How can a small helical protein grip a surface that mixes greasy side chains with exposed charges? Covering the first releases ordered water, while covering the second strips away water that must be replaced by suitable partners. A 76-residue minibinder meets this problem on its target, a bacterial DUF3846 domain-containing protein.

Target sequence: MRVLVVEPERRPEVREIDDSLKVMQEIVGGLIQPIYPFDDPVALVCNDEGKLMNLPANRGLRDKDGQFYDIVSGTFFLCGAPADSDHFTSLTPEQIEQYQERFCTPEMFWGMDGRIVCLPLEVD

Starting binder: SFRRLRALFRFKFEFRRLFFRYFVLGLDRDEYEREFDEIRRAFIAYFGLEYYRRFLRHVDKYRRYYIYYARRFRGI

Folding the sequences together gives this model.
Amino acid sequence: MRVLVVEPERRPEVREIDDSLKVMQEIVGGLIQPIYPFDDPVALVCNDEGKLMNLPANRGLRDKDGQFYDIVSGTFFLCGAPADSDHFTSLTPEQIEQYQERFCTPEMFWGMDGRIVCLPLEVD
Amino acid sequence: SFRRLRALFRFKFEFRRLFFRYFVLGLDRDEYEREFDEIRRAFIAYFGLEYYRRFLRHVDKYRRYYIYYARRFRGI
């Protein structure tokens, strides 16, 4: 299964993985939580307890107005999730290109005086 | 079924997103209560009241989780 893996402070990486629960849990470092923050049939699979485990802040999720509504903690991956499928699927080449662009710039997050500060991290 | 499991994950995410917006980002209390009731009603319409009662332990877990997470950004 071809997925897009997103690690904190790194650019996205295309990876071929087995579609087993064990491999998915190894990637995220614990129990998986699929979420569906996109209009496309794409799942974001992250660690169910990543914030509780103090995994590093990875990427912000934003609404159409550009406002944060979540910060994903730890490594996550993207995979296909067609509505008519009983399992996750590979990303299409078009989806890979789209989501590599969307997540290409890592983000750094700090708490400061009870506020969240978010800065893009330029990587080589 | 897989459809019901996907719906369950979506409702879990809706509560988690609401808790993040309220406890971490400072969403207004009246708007928080309104959105909470909307998610609750939709959940009950889909799964029924008895299932919602069982699900409340997950809701309470995520609420405490986001309260804890928010302290990380506010200081003490």

Every verdict on binding comes from assessing a predicted interface, so structures and outcomes alike are computed, not measured. Each mutant is made from, and compared with, the best design so far.

What does Tyr65Gln do in the binder's third helix?

Prediction: Modelled binding is improved, and the swap is kept. Tyrosine lies against target Glu49 and Leu52, whereas glutamine retains only Leu52. A smaller, flexible polar group may sit more comfortably beside this partly charged patch.

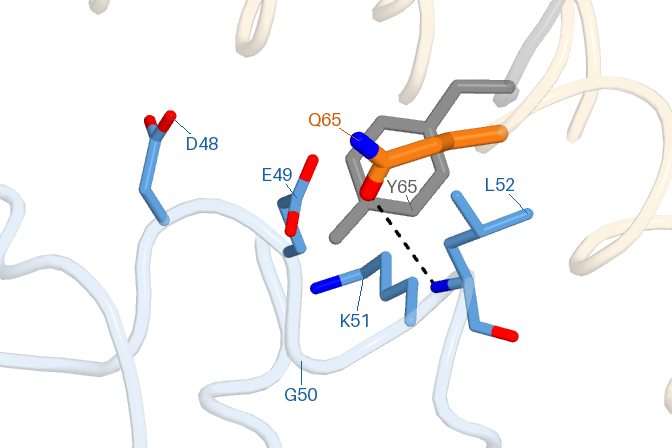
Tyr65Gln, with the old side chain gray, the new one orange, and target residues including Glu49 and Leu52 blue. Each close-up shows one of several predicted models, with close polar atoms joined by dashes; the text counts only contacts that most of the models share.

How does Gln65His + Tyr69Glu fare in the same helix?

Prediction: The pair is predicted to weaken binding and is dropped. His65 hydrogen-bonds to the backbone of target Asp48. Glu69 forms a salt bridge with target Lys51 but also approaches Asp70. Repulsion there could outweigh the gains, although neither swap is tested alone.

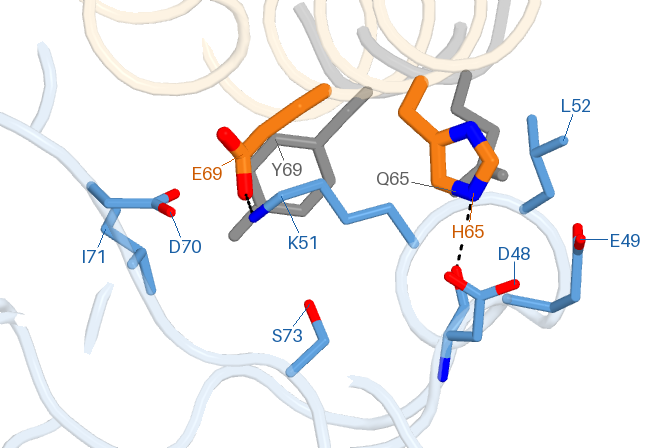
Gln65His + Tyr69Glu beside target Asp48, Lys51 and Asp70.

What follows from Phe2Asn, at the start of the first helix?

Prediction: This mutant is expected to be a weaker binder. Phenylalanine rests on the target loop at Asp86, His87 and Phe88, while asparagine only grazes Ser85 and Asp86. It is probably too short to cover the loop.

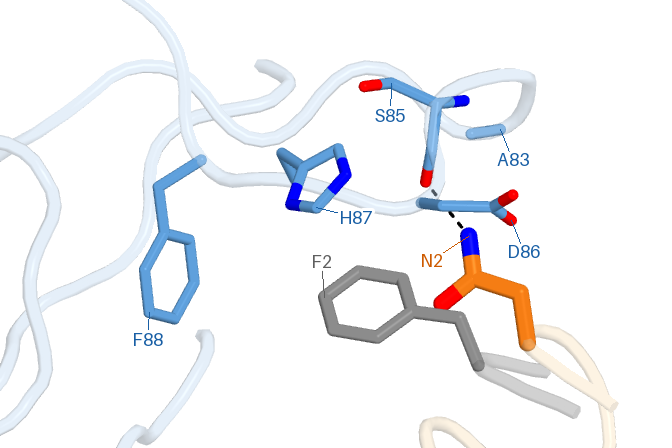
Phe2Asn with target Ser85, Asp86, His87 and Phe88.

And Leu25Phe, at that helix's other end?

Prediction: Predicted binding is reduced, so leucine stays. It skims target Phe68 and Ile116, whereas phenylalanine settles against Gln67. These contacts do not explain the loss.

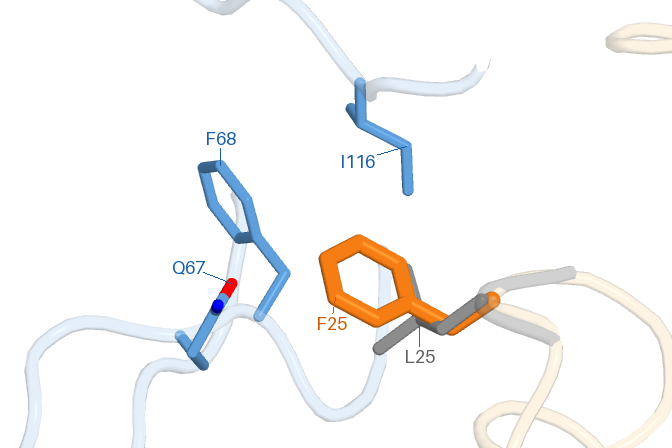
Leu25Phe near target Gln67, Phe68 and Ile116.

What happens with Phe2Trp + Phe73Leu, one swap in each contacting helix?

Prediction: Predicted binding is essentially unchanged, and the pair is not adopted. Trp2 keeps the loop contacts and adds a hydrogen bond to the backbone of target Ser85. Leu73 gains a backbone hydrogen bond with target Gly111 but gives up Ile71, Phe109 and Trp110. Gains and losses may cancel.

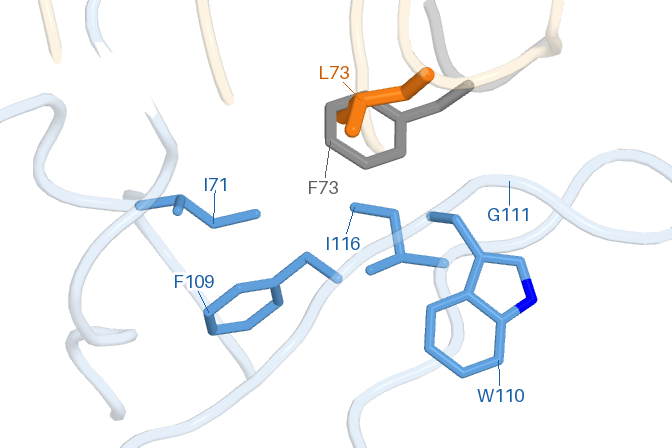
Phe73Leu among target Ile71, Phe109, Trp110, Gly111 and Ile116.

What is the effect of Tyr69Ile in the third helix?

Prediction: The swap is predicted to be damaging and is set aside. Both side chains touch target Lys51, but a flat ring may support lysine's long carbon chain better than branched isoleucine does. Elsewhere, binder Phe2 loses target His87 and Phe88.

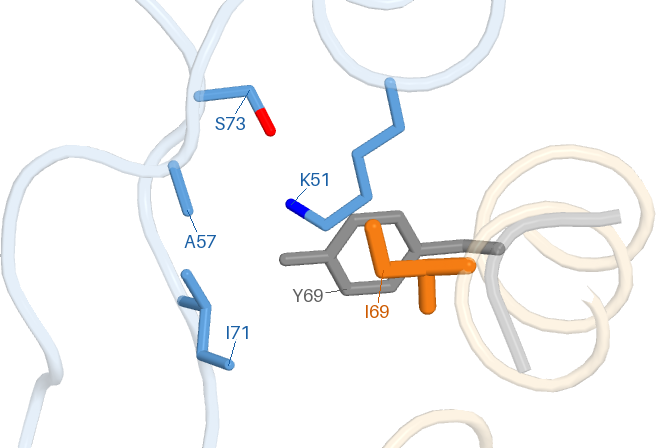
Tyr69Ile beside target Lys51 and Ile71.

How does Phe2Trp + Tyr69Phe compare?

Prediction: This combination is predicted to strengthen binding, and both swaps carry forward. Trp2 hydrogen-bonds to the backbone of target Ser85, though it leaves His87 and Phe88. Phe69 keeps a ring on target Lys51 and also reaches nonpolar Ile71. Either swap, or both, could be responsible.

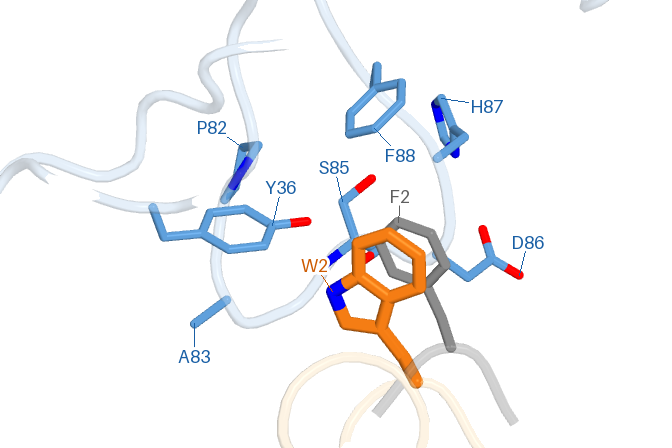
Phe2Trp with target Ser85, Asp86, His87 and Phe88.

What comes of Tyr62Phe, which removes a hydroxyl from the third helix?

Prediction: By the model, this mutant is less likely to bind. Tyrosine hydrogen-bonds to target Gln33 and Asp48, which phenylalanine hardly contacts. Leaving a bare ring beside these polar groups, with no replacement partner for them, plausibly accounts for the cost.

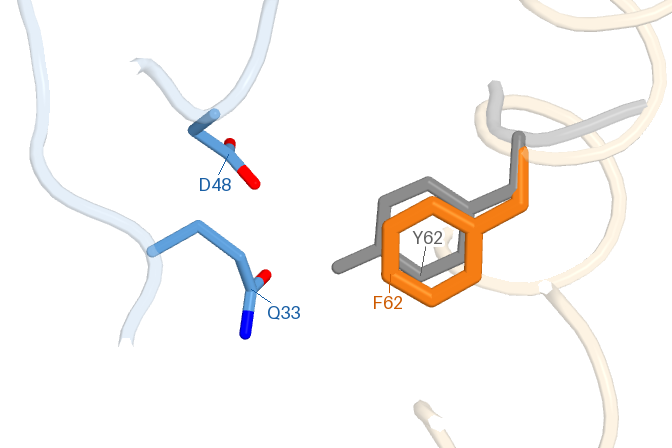
Tyr62Phe facing target Gln33 and Asp48.

What does Phe73Leu do as a single swap?

Prediction: It is predicted to be advantageous and is retained. Leucine loses target Ile116 but this time holds Phe109 and Trp110, while its backbone hydrogen-bonds to that of Gly111. The smaller hydrophobe may let the two backbones meet, with a benefit that depends on the surrounding sequence.

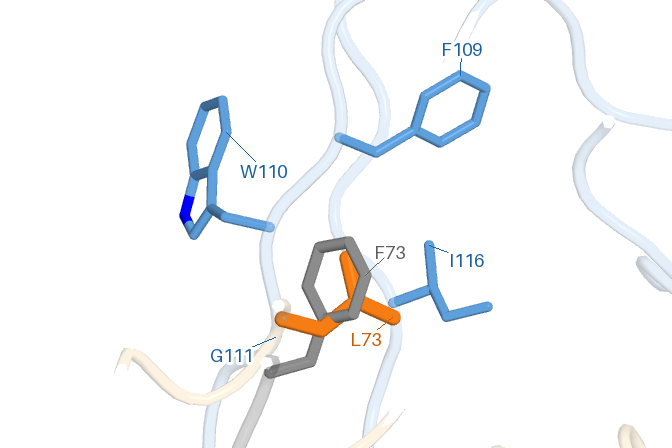
Phe73Leu against target Phe109, Trp110, Gly111 and Ile116.

How does the interface respond to Phe69Asp?

Prediction: Computed binding is reduced, and Phe69 stays. Aspartate forms a salt bridge with target Lys51, but loses Ile71 and sits near negatively charged Asp70. As with glutamate, an ion pair seems a poor trade for the ring when another acid is so close.

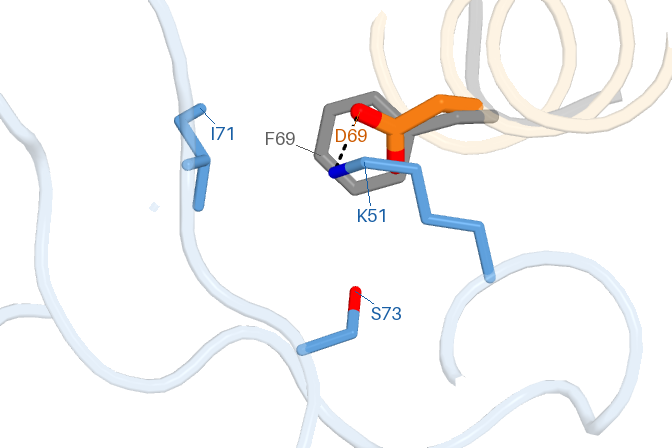
Phe69Asp near target Lys51, Ile71 and Ser73.

What about Arg74Leu, near the end of the third helix?

Prediction: A stronger binder is expected, so this becomes the best design so far. Arginine has no lasting target contact, whereas leucine nestles against Gly114 and Arg115. A neutral side chain presumably approaches the target's arginine more easily than another positive charge does.

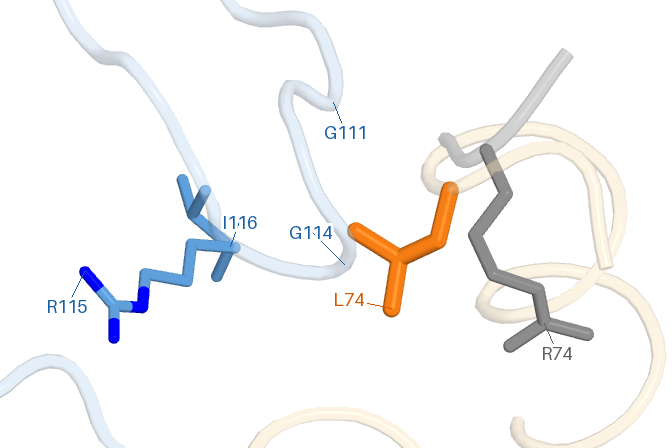
Arg74Leu beside target Gly114, Arg115 and Ile116.

Where does Phe9Leu, in the first helix, leave the design?

Prediction: The swap is predicted to be tolerated, but with no clear gain it is not kept. Leucine touches target Pro34 and Tyr36 just as phenylalanine does, suggesting that nonpolar bulk suffices here without an aromatic ring.

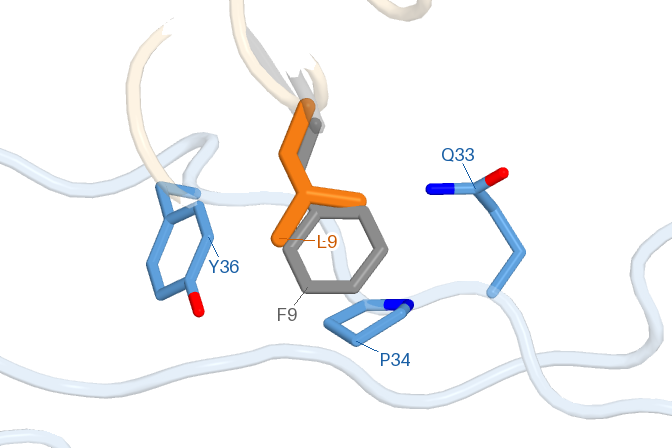
Phe9Leu with target Pro34 and Tyr36.

What results from Lys61Tyr in the third helix?

Prediction: Tyrosine is predicted to weaken binding, so lysine remains. Lys61 forms salt bridges with target Asp48 and Glu49. Tyrosine offers a hydrogen bond to Glu49 and contact with Leu52, which apparently cannot replace a positive charge beside these acids.

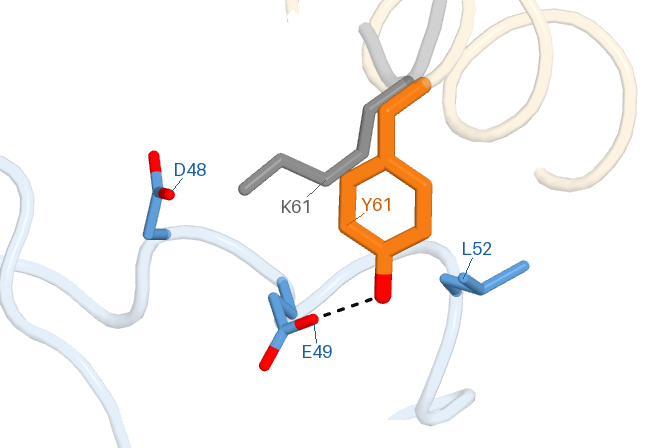
Lys61Tyr facing target Asp48, Glu49 and Leu52.

How does Phe20Asn fare in the first helix?

Prediction: Predicted binding is sharply reduced. Phe20 spans target Phe68, Tyr69, Asp70, Ile71 and Ile116. Asparagine reaches only Tyr69, touching it and hydrogen-bonding to its backbone, and probably leaves a broad, largely hydrophobic patch poorly covered.

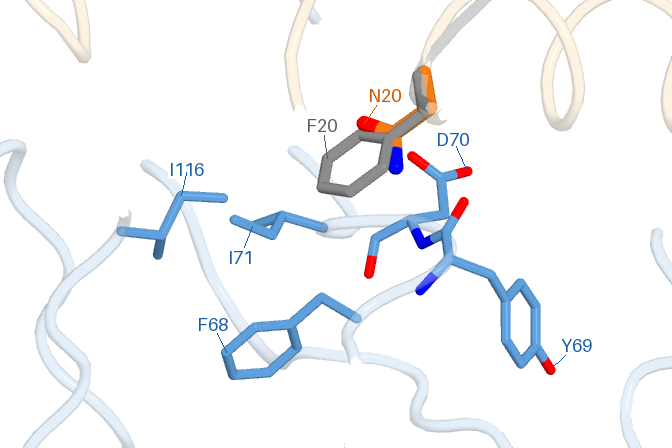
Phe20Asn among target Phe68, Tyr69, Asp70, Ile71 and Ile116.

What does Trp2Arg change?

Prediction: Modelled binding is about the same, and Trp2 stays. In place of tryptophan's packing against target Asp86, arginine makes a salt bridge to it and hydrogen-bonds to the backbones of Ala83 and Asp84. Large side chains of quite different chemistry appear able to engage this loop.

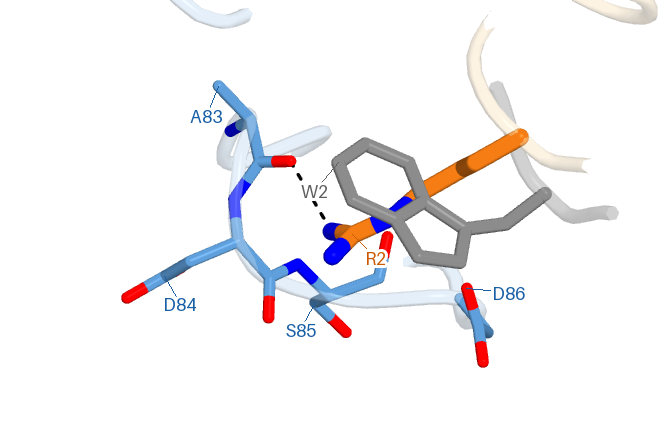
Trp2Arg with target Ala83, Asp84, Ser85 and Asp86.

What happens with Tyr62Ile + Tyr68Leu, both in the third helix?

Prediction: The model makes this mutant more likely to bind, and both swaps are kept. Ile62 abandons the hydrogen bonds to target Gln33 and Asp48, and Leu68 only brushes Lys51 and Leu52, where tyrosine lay against both and Asn54. However, binder Lys12 now hydrogen-bonds to Gln33 and forms a salt bridge with Asp48. That replacement, not seen with Tyr62Phe, may explain the contrast, though neither swap can be credited alone.

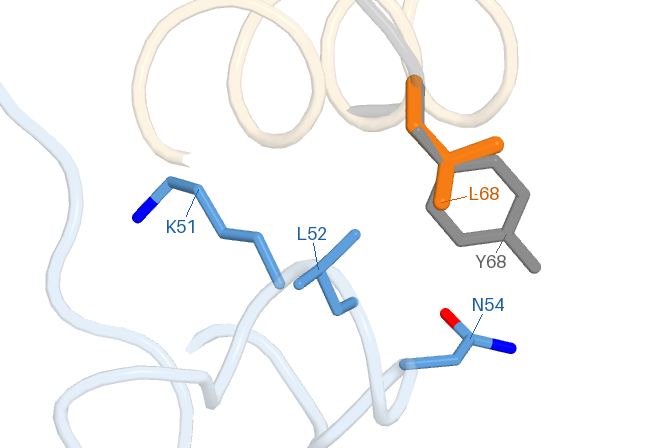
Tyr68Leu near target Lys51, Leu52 and Asn54.

And Arg72Phe, further along that helix?

Prediction: Predicted binding is roughly unchanged, so arginine is left in place. Phenylalanine keeps the contact with target Asn54 but loses the hydrogen bond to the backbone of Lys51, which suggests that this bond contributes little on balance.

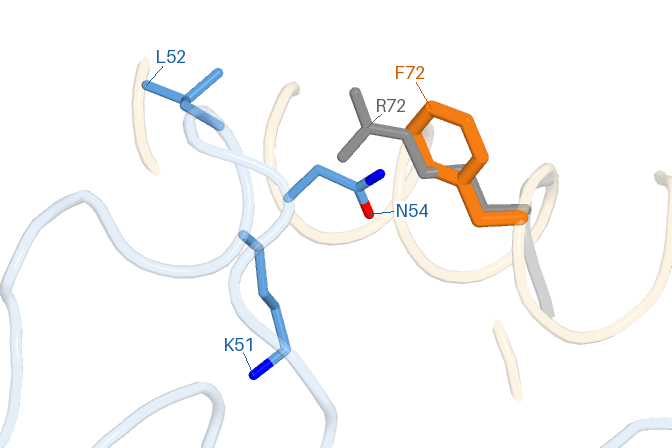
Arg72Phe beside target Lys51, Leu52 and Asn54.

What is the effect of Phe20Tyr + Phe69Arg?

Prediction: This is expected to be a far weaker binder and is dropped. Both phenylalanines touch target Ile71, with Phe20 on the wider hydrophobic patch and Phe69 against Lys51. The mutant cannot be placed reliably on the target, so its contacts are unknown. A buried hydroxyl or repulsion from Lys51 might contribute, but both ideas are conjecture.

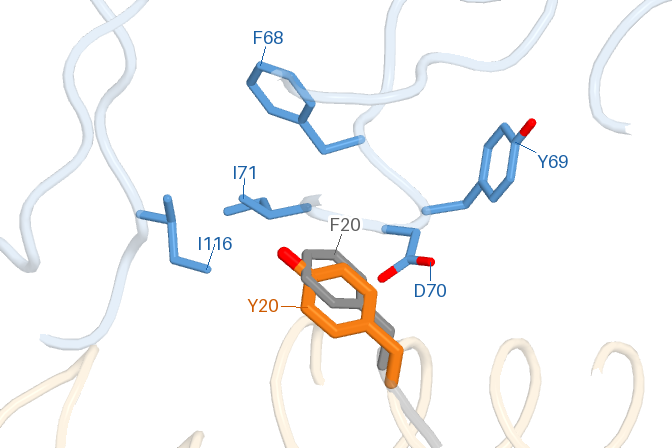
Phe20Tyr with target Phe68, Tyr69, Asp70, Ile71 and Ile116.

The best design overall carries Phe2Trp + Tyr62Ile + Tyr65Gln + Tyr68Leu + Tyr69Phe + Phe73Leu + Arg74Leu. Its predicted binding is greatly improved over the start, and its interface is modelled with confidence.

Final binder: SWRRLRALFRFKFEFRRLFFRYFVLGLDRDEYEREFDEIRRAFIAYFGLEYYRRFLRHVDKIRRQYILFARRLLGI

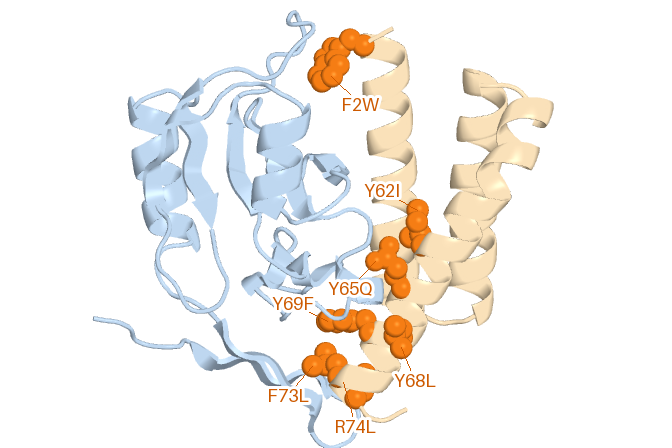
The final complex, with the target pale blue, the binder pale orange, and side chains that differ from the start as orange spheres.

Against this target, the predictions favor hydrophobic anchors on two helices, bordered by well-matched polar groups. Binder Phe20 covers the patch around target Tyr69 and Ile71, an aromatic ring at binder position 69 rests on target Lys51, and leucines at 73 and 74 meet the target stretch from Phe109 to Arg115. Binder position 2 suits a large side chain that reaches the Asp86 loop, while position 9 accepts phenylalanine or leucine.

Around target Gln33, Asp48 and Glu49, the models prefer a positive charge at binder position 61, glutamine over tyrosine at 65, and a polar partner such as binder Tyr62 or Lys12. They disfavor short polar residues at 2 or 20, phenylalanine at 25 or 62, and trading the ring at 69 for a branched or charged side chain, even when that creates a salt bridge.